# Reading a nanobody interface on a thioredoxin

The target is a thioredoxin family protein from Bacteroidota: MGDKTEPLLLLDFQATWCEPCKWSEPVMEQVLRHFGDRIVLEKIDIDKFPERAREFHVLSVPTFVLLRDGKEIWRYRGFDSAPAMIRMMEPLLSV

The binder starts as this nanobody: DVQLVESGGGLVQPGGSLRLSCAASGDISGIKRMGWYRQAPGKQRELVATINNSGITNYADSVKGRFTISRDNAKNTVYLQMNSLRPEDTAVYYCNAIKRESPYIRRAYWGQGTLVTVSS

Predicted structure:
């Protein structure tokens, strides 16, 4: 049912002083290519938008938060290889 | 957790000086950098100065030559010496620490802020 699927929102909390955030970029590019139109990424700088970080209780970066209909269904602090990230996320995007 | 406590803010005339202090306590192992940010009313919070574990400093262009950051490792305290103060330096000054929690995770800690007012 591809024509009925709304993309999920993946929040990518980051900061300019966060070296691992930069290292995660090529990994997350691969993750986004795998899921295609099923997810949309929104990068959030926690220094520019501290209220957004507070809302989601984000204390460390990078932190990824996956939302369905505005509700958090998954999060991950840091990052792992693209296959590992995809393995974690695939079941969530199948439902 | 890391607790940061600032002190030394206040009212000062243009051309005057203040020295801010920030004491760090708690689980301070893994702190890689400490520094100062400031936020003036209606403006975004901006970086002022940083000092890393090797003593390397960095300054915003607007404060170079007037402000000096330093550290006392025995007391886990950083200082901001502010000279030749101007009205545009008026802001709440926040102490900040960046902690390495793992190779792939960084966390920022903030103090409560100390107000600096520069006016006649």
């Amino acid at each position: 049912m591809g024509d009925k699927t709304e993309p999920l929102l993946l929040l990518d909390f980051q900061a300019t002083w966060c070296e691992p955030c930069k290292w995660s970029e090529p990994v997350m590019e691969q993750v986004l290519r795998h899921f295609g139109d099923r997810i949309v990424l929104e990068k959030i700088d926690i220094d520019k938008f501290p209220e957004r970080a507070r809302e989601f209780h984000v204390l460390s970066v990078p932190t990824f938060v996956l939302l369905r209909d505005g509700k958090e269904i998954w999060r991950y602090r840091g990052f792992d290889s693209a296959p590992a990230m995809i393995r974690m996320m695939e079941p969530l995007l199948s439902v | 957790d890391v607790q940061l406590v600032e002190s030394g803010g206040g009212l000062v005339q243009p051309g005057g000086s203040l020295r801010l202090s920030c004491a760090a306590s708690g689980d301070i192992s893994g702190i890689k950098r400490m520094g100062w940010y400031r936020q003036a009313p209606g403006k975004q919070r901006e970086l002022v100065a940083t000092i890393n574990n090797s003593g390397i400093t960095n300054y915003a262009d607007s404060v170079k030559g007037r402000f000096t950051i330093s550290r006392d490792n025995a007391k886990n305290t950083v200082y901001l010496q502010m000279n030749s103060l101007r009205p545009e330096d008026t802001a709440v000054y926040y102490c900040n620490a960046i902690k390495r929690e793992s190779p792939y995770i960084r966390r920022a800690y903030w103090g409560q802020g100390t107000l600096v007012t520069v006016s006649s």

The site includes target W17, C18, E19, P20 and W23, loop stretches I46 to F49 and L59 to P62, helical P50 and E51, and R77 to F79. The nanobody initially engages it mainly through CDR3. Numbering is sequential along each chain, with no antibody scheme.

All structures and binding outcomes here are computed, not measured. Each step alters the best design so far, the parent sequence. Residues belong to the binder unless labelled as the target's.

## Step 1: S54D, P103I, A108I

S54 in CDR2 has no steady contact. In CDR3, P103 grazes target P20 and W23, and A108 rests on target W17.

What these swaps do, basically, is boost predicted binding, and all carry forward. D54 and I103 remain peripheral, while I108 covers target W17, L59 and S60 and forms a backbone hydrogen bond with that leucine. Its larger nonpolar surface is a plausible cause, though no variant isolates it.

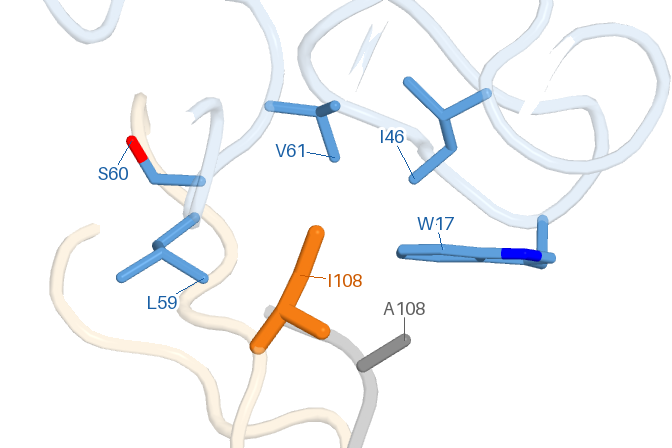
A108I, old side chain gray and new orange, with target W17, L59 and S60 in blue. These views use one predicted model apiece and draw its polar contacts as dashes; the text goes by what most predictions agree on, which may be fewer bonds.

## Step 2: I105L

I105 in CDR3 lies against target R77 and G78.

In this model, the swap appears to leave the binder worse at binding, so isoleucine stays. Leucine adds target S60, but E101 loses its salt bridge to target R77, and R107 its hydrogen bond to target L59. Moving the branch point may unsettle these neighbors.

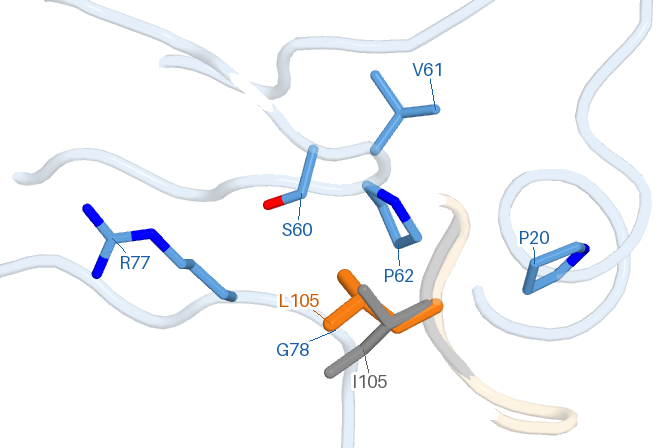
I105L beside target S60, R77 and G78.

## Step 3: R33S, I98S, Y104G

R33 in CDR1 and I98 in CDR3 both contact target W17, while Y104 leans on target F79.

The binder's predicted grip is greatly loosened, and the parent sequence stands. The model finds no convincing placement. Shrinking three side chains probably strips too much cover from the aromatic rings, but their separate costs are unknown.

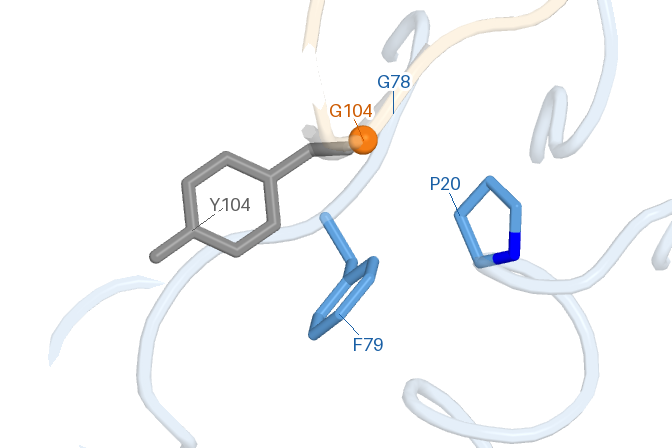
Y104G near target P20, G78 and F79.

## Step 4: I98L, E101Y

I98 touches target W17, and E101 in CDR3 pairs with target R77.

Applied to the parent sequence, these swaps strongly disfavor predicted binding and are dropped. No reliable pose emerges. Tyrosine cannot replace the negative charge, a likely cost, although leucine may contribute.

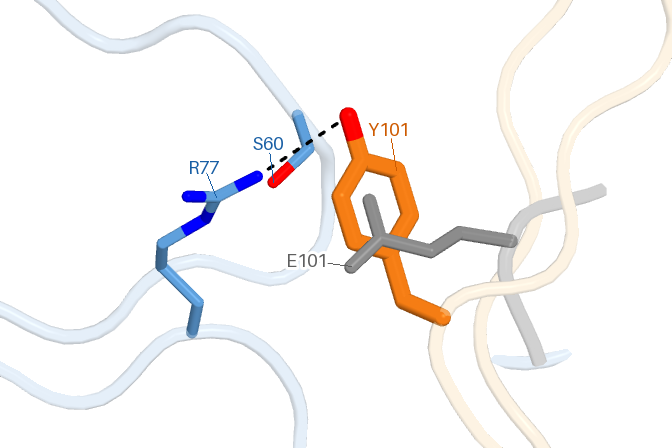
E101Y with target S60 and R77.

## Step 5: R107Q

R107 in CDR3 contacts target L59 and hydrogen-bonds to its backbone, but sits near the similarly charged target R77.

From what the model says, the swap likely enhances binding, and it joins the parent sequence. Glutamine keeps the hydrogen bond and adds another to target R77, apparently turning repulsion into attraction.

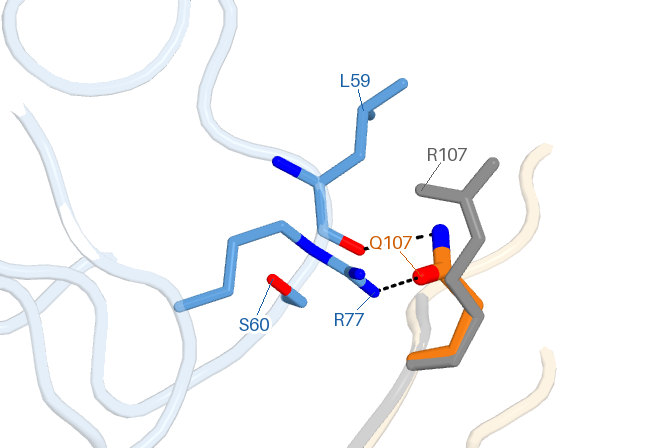
R107Q among target L59, S60 and R77.

## Step 6: R106L

R106 in CDR3 lies on target W17 and P20, forms a salt bridge with target E19, and bonds backbone to backbone with target V61.

What this swap does is raise predicted binding, so it is kept. Leucine gives up the salt bridge, retains the other contacts and adds target C18. This largely nonpolar patch seems to value compact hydrophobic packing above a charge pair.

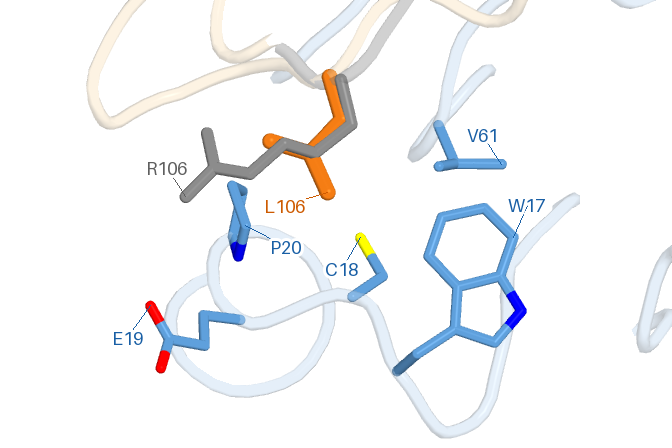
R106L with target W17, C18, E19, P20 and V61.

## Step 7: I103R, Y104V

I103 brushes target P20, W23 and F79, and Y104 sits against target F79.

In this model, the pair appears to leave the binder better at binding, and both carry forward. R103 stays marginal, while V104 contacts target G78 as well as F79. Valine may nestle closer to the glycine, but the credit cannot be divided.

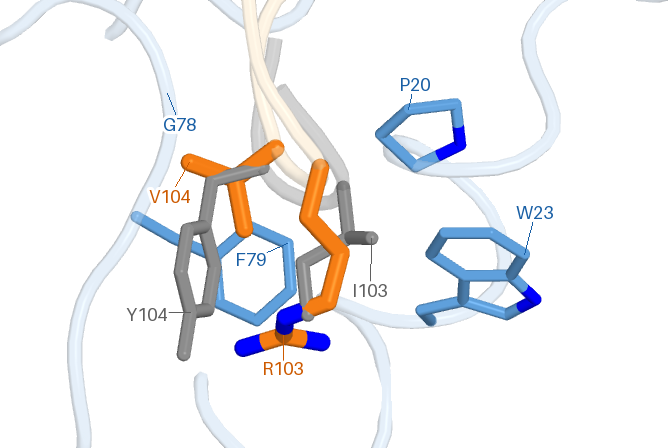
Y104V and I103R near target P20, W23, G78 and F79.

## Step 8: R103Y, V104A, L106F

R103 skims target P20 and W23, and V104 covers target G78 and F79. L106 rests on target W17, C18 and P20.

The modelled grip is sharply loosened, and none is kept. Y103 gains packing on target W23 and F79, and F106 preserves leucine's contacts, but A104 loses target G78. Framework Y37 and R45 lose packing on target D47 and P50, respectively, suggesting that the whole nanobody shifts.

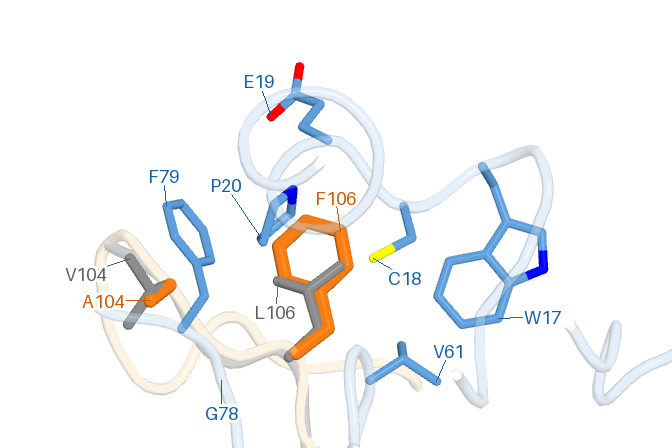
L106F and V104A with target W17, C18, P20, G78 and F79.

## Step 9: I105Y

I105 currently packs against target R77 alone.

This swap heavily disfavors computed binding, leaving the parent sequence unchanged. Tyrosine adds a hydrogen bond to target R77, yet V104 leaves target G78, and Y37 and R45 lose the same packing as in step 8. The ring probably fits too poorly for one bond to compensate.

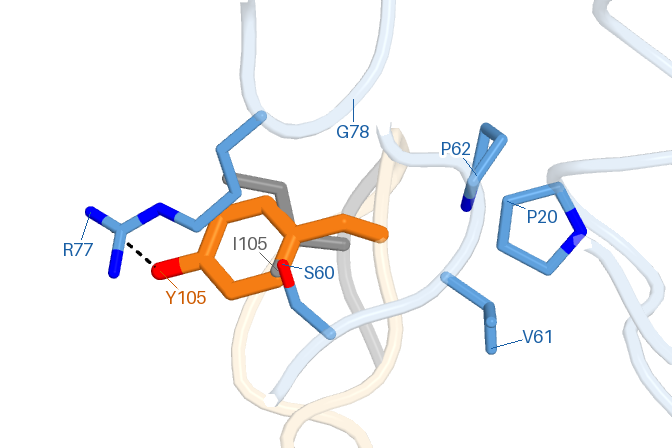
I105Y beside target R77 and G78.

## Step 10: K32N, R103F, I105W

K32 in CDR1 grazes target E19, R103 skims target P20 and W23, and I105 meets target R77.

According to the model, the combination likely diminishes binding, so it is discarded. N32 has no steady contact, and F103 packs on target W23. W105 still meets target R77, but Q107 loses its bond there and V104 leaves target G78. Bulk at 105 is a suspect, though not isolated here.

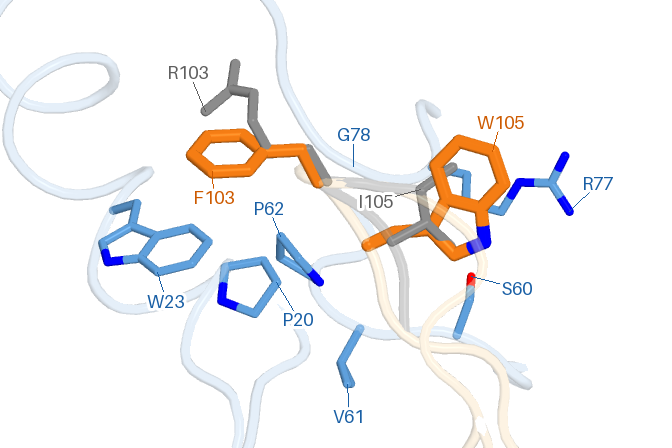
I105W and R103F near target W23, R77 and G78.

## Step 11: I105G

I105 supplies a branched side chain against target R77.

What glycine does here is drastically reduce predicted binding, so isoleucine remains. The binder has no dependable pose. Lost packing and a floppier loop could both matter; given the earlier swaps, this position seems to need a particular shape.

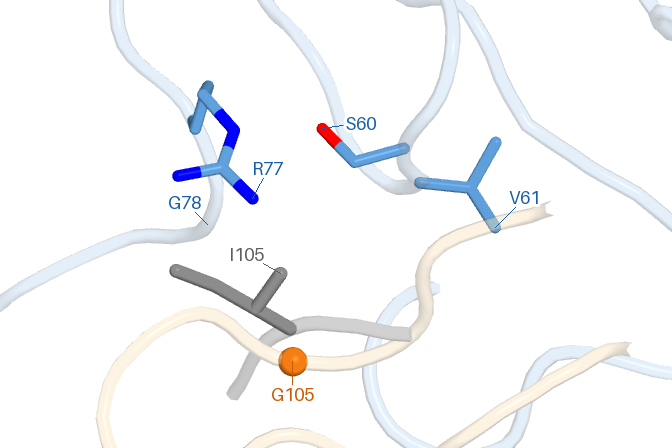
I105G, laid onto the earlier design's pose, with target S60, V61, R77 and G78.

## Step 12: V104T

V104 lies across target G78 and F79.

In this model, the binder appears about as good as before, and valine stays. Threonine holds both contacts, probably because its shape is similar. Elsewhere, R100 loses its salt bridge to target E19, and framework Q44 and R45 each lose a contact, at little apparent cost.

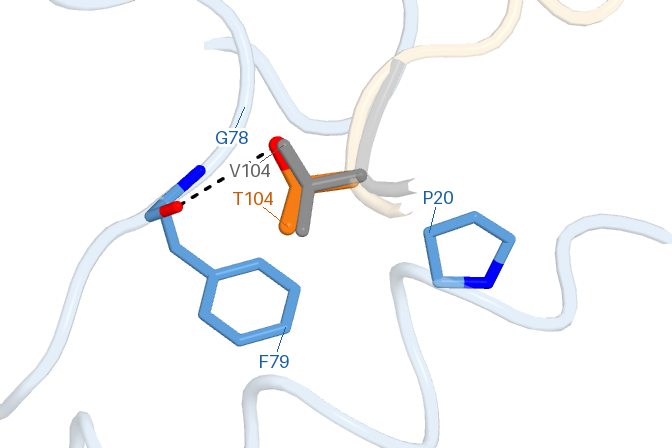
V104T against target G78 and F79.

## Step 13: R103L

R103 has only glancing contact with target P20 and W23.

The predicted grip stays much as it was, and arginine is retained. Leucine is equally peripheral, which likely explains why charge matters so little here.

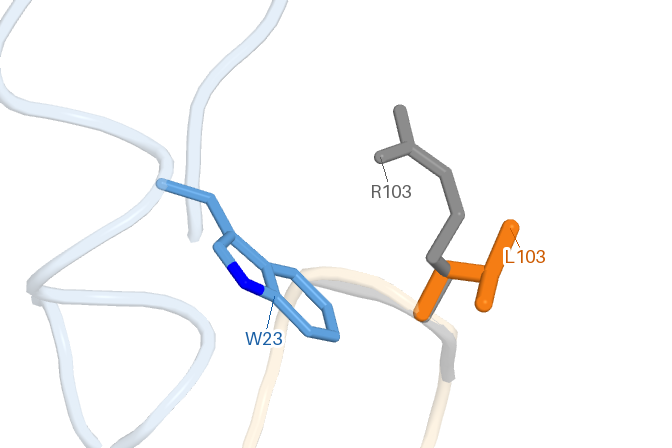
R103L near target W23.

## Step 14: I98D

I98 rests against target W17.

Applied to the parent sequence, the swap disfavors modelled binding and is dropped. Aspartate still touches the ring, but a carboxylate is costly to shield from water and presumably suits this surface less well.

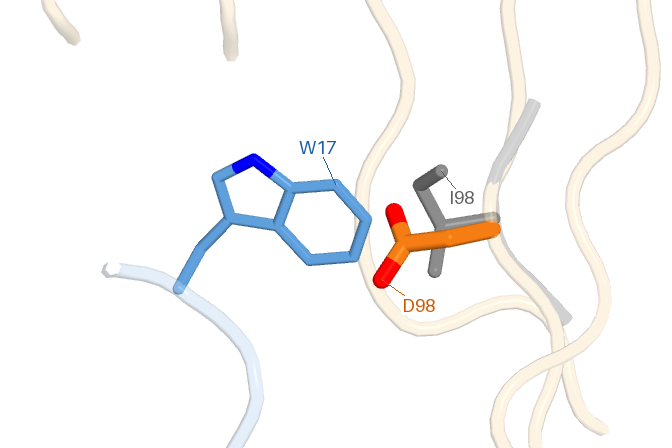
I98D beside target W17.

## Step 15: Q107P

Q107 hydrogen-bonds to target R77 and the backbone of target L59.

The model suggests that this swap diminishes binding, so glutamine stays. Proline only brushes target L59 and S60. Losing both hydrogen bonds probably outweighs gains elsewhere, including a salt bridge from R33 to target D47.

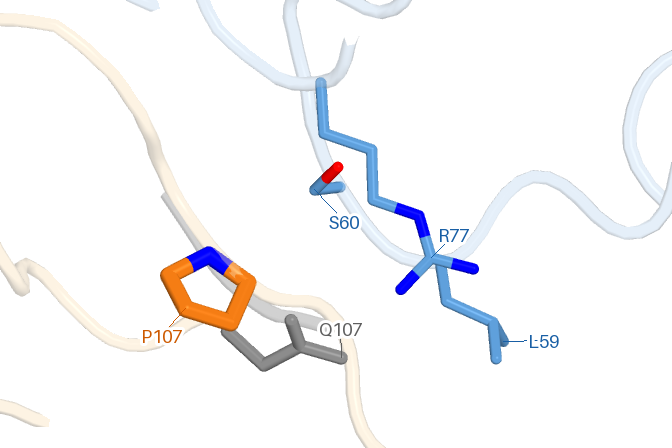
Q107P with target L59, S60 and R77.

## Step 16: R100P, V104I, I105L

R100 in CDR3 pairs with target E19, V104 covers target G78 and F79, and I105 meets target R77.

What the trio does is cut predicted binding severely, and the parent sequence stands. P100 makes no lasting contact and I104 loses target G78. L105 spreads onto target S60, V61 and G78, but I108 leaves target W17. The loop may be distorted; only I105L has been tried alone, and it also set the prediction back.

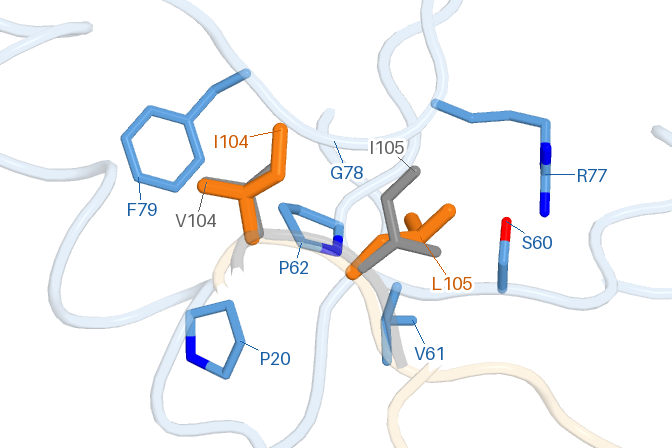
I105L and V104I with target S60, V61, R77, G78 and F79.

## Step 17: E101G

E101 forms a salt bridge with target R77.

In this model, the swap appears to leave the binder far worse at binding, and glutamate stays. Glycine has no steady contact, and R100, V104 and Q107 each lose an interaction. The salt bridge probably anchors the loop, though added flexibility may also hurt.

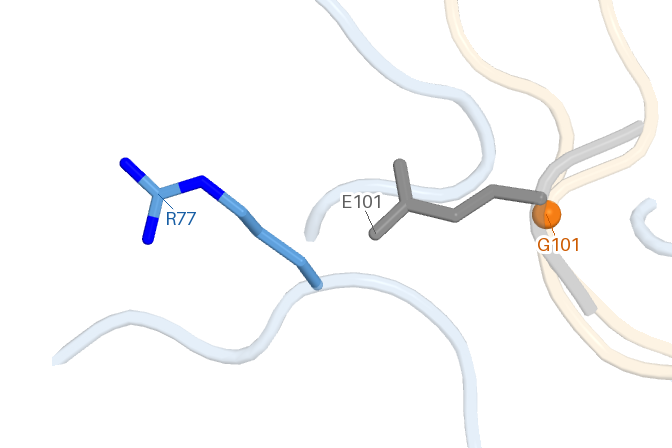
E101G near target R77.

## What this target wants

The best design comes from step 7. With S54D, P103R, Y104V, R106L, R107Q and A108I, it is predicted to bind far better than the start, through a confidently modelled interface.

Its sequence is: DVQLVESGGGLVQPGGSLRLSCAASGDISGIKRMGWYRQAPGKQRELVATINNDGITNYADSVKGRFTISRDNAKNTVYLQMNSLRPEDTAVYYCNAIKRESRVILQIYWGQGTLVTVSS

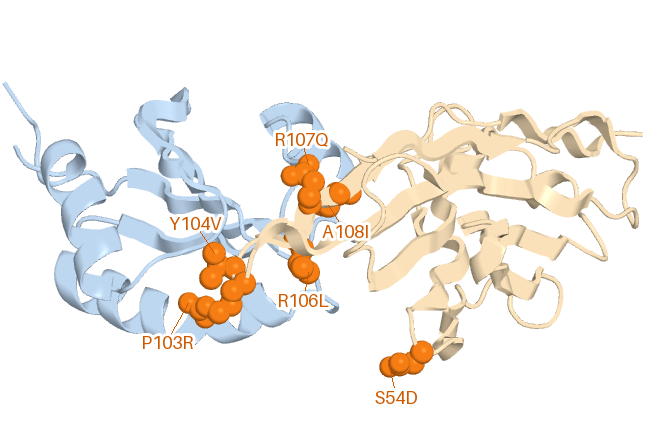
The final complex, target pale blue and binder pale orange, with side chains that differ from the start as orange spheres.

The predictions favor aliphatic side chains around target W17: I98, L106 and I108, the last two also making backbone bonds with target V61 and L59. Around target R77, they favor negative E101, isoleucine at 105 and neutral, hydrogen-bonding Q107. Valine or threonine suits 104, over target G78 and F79, while 103 accepts arginine or leucine. R33, R100 and framework Y37, Q44 and R45 add contacts whose individual worth is untested.

The predictions argue against aspartate at 98, removing the glutamate at 101, reshaping 105, and arginine or proline at 107. An extra contact is a poor guide when neighboring residues lose theirs.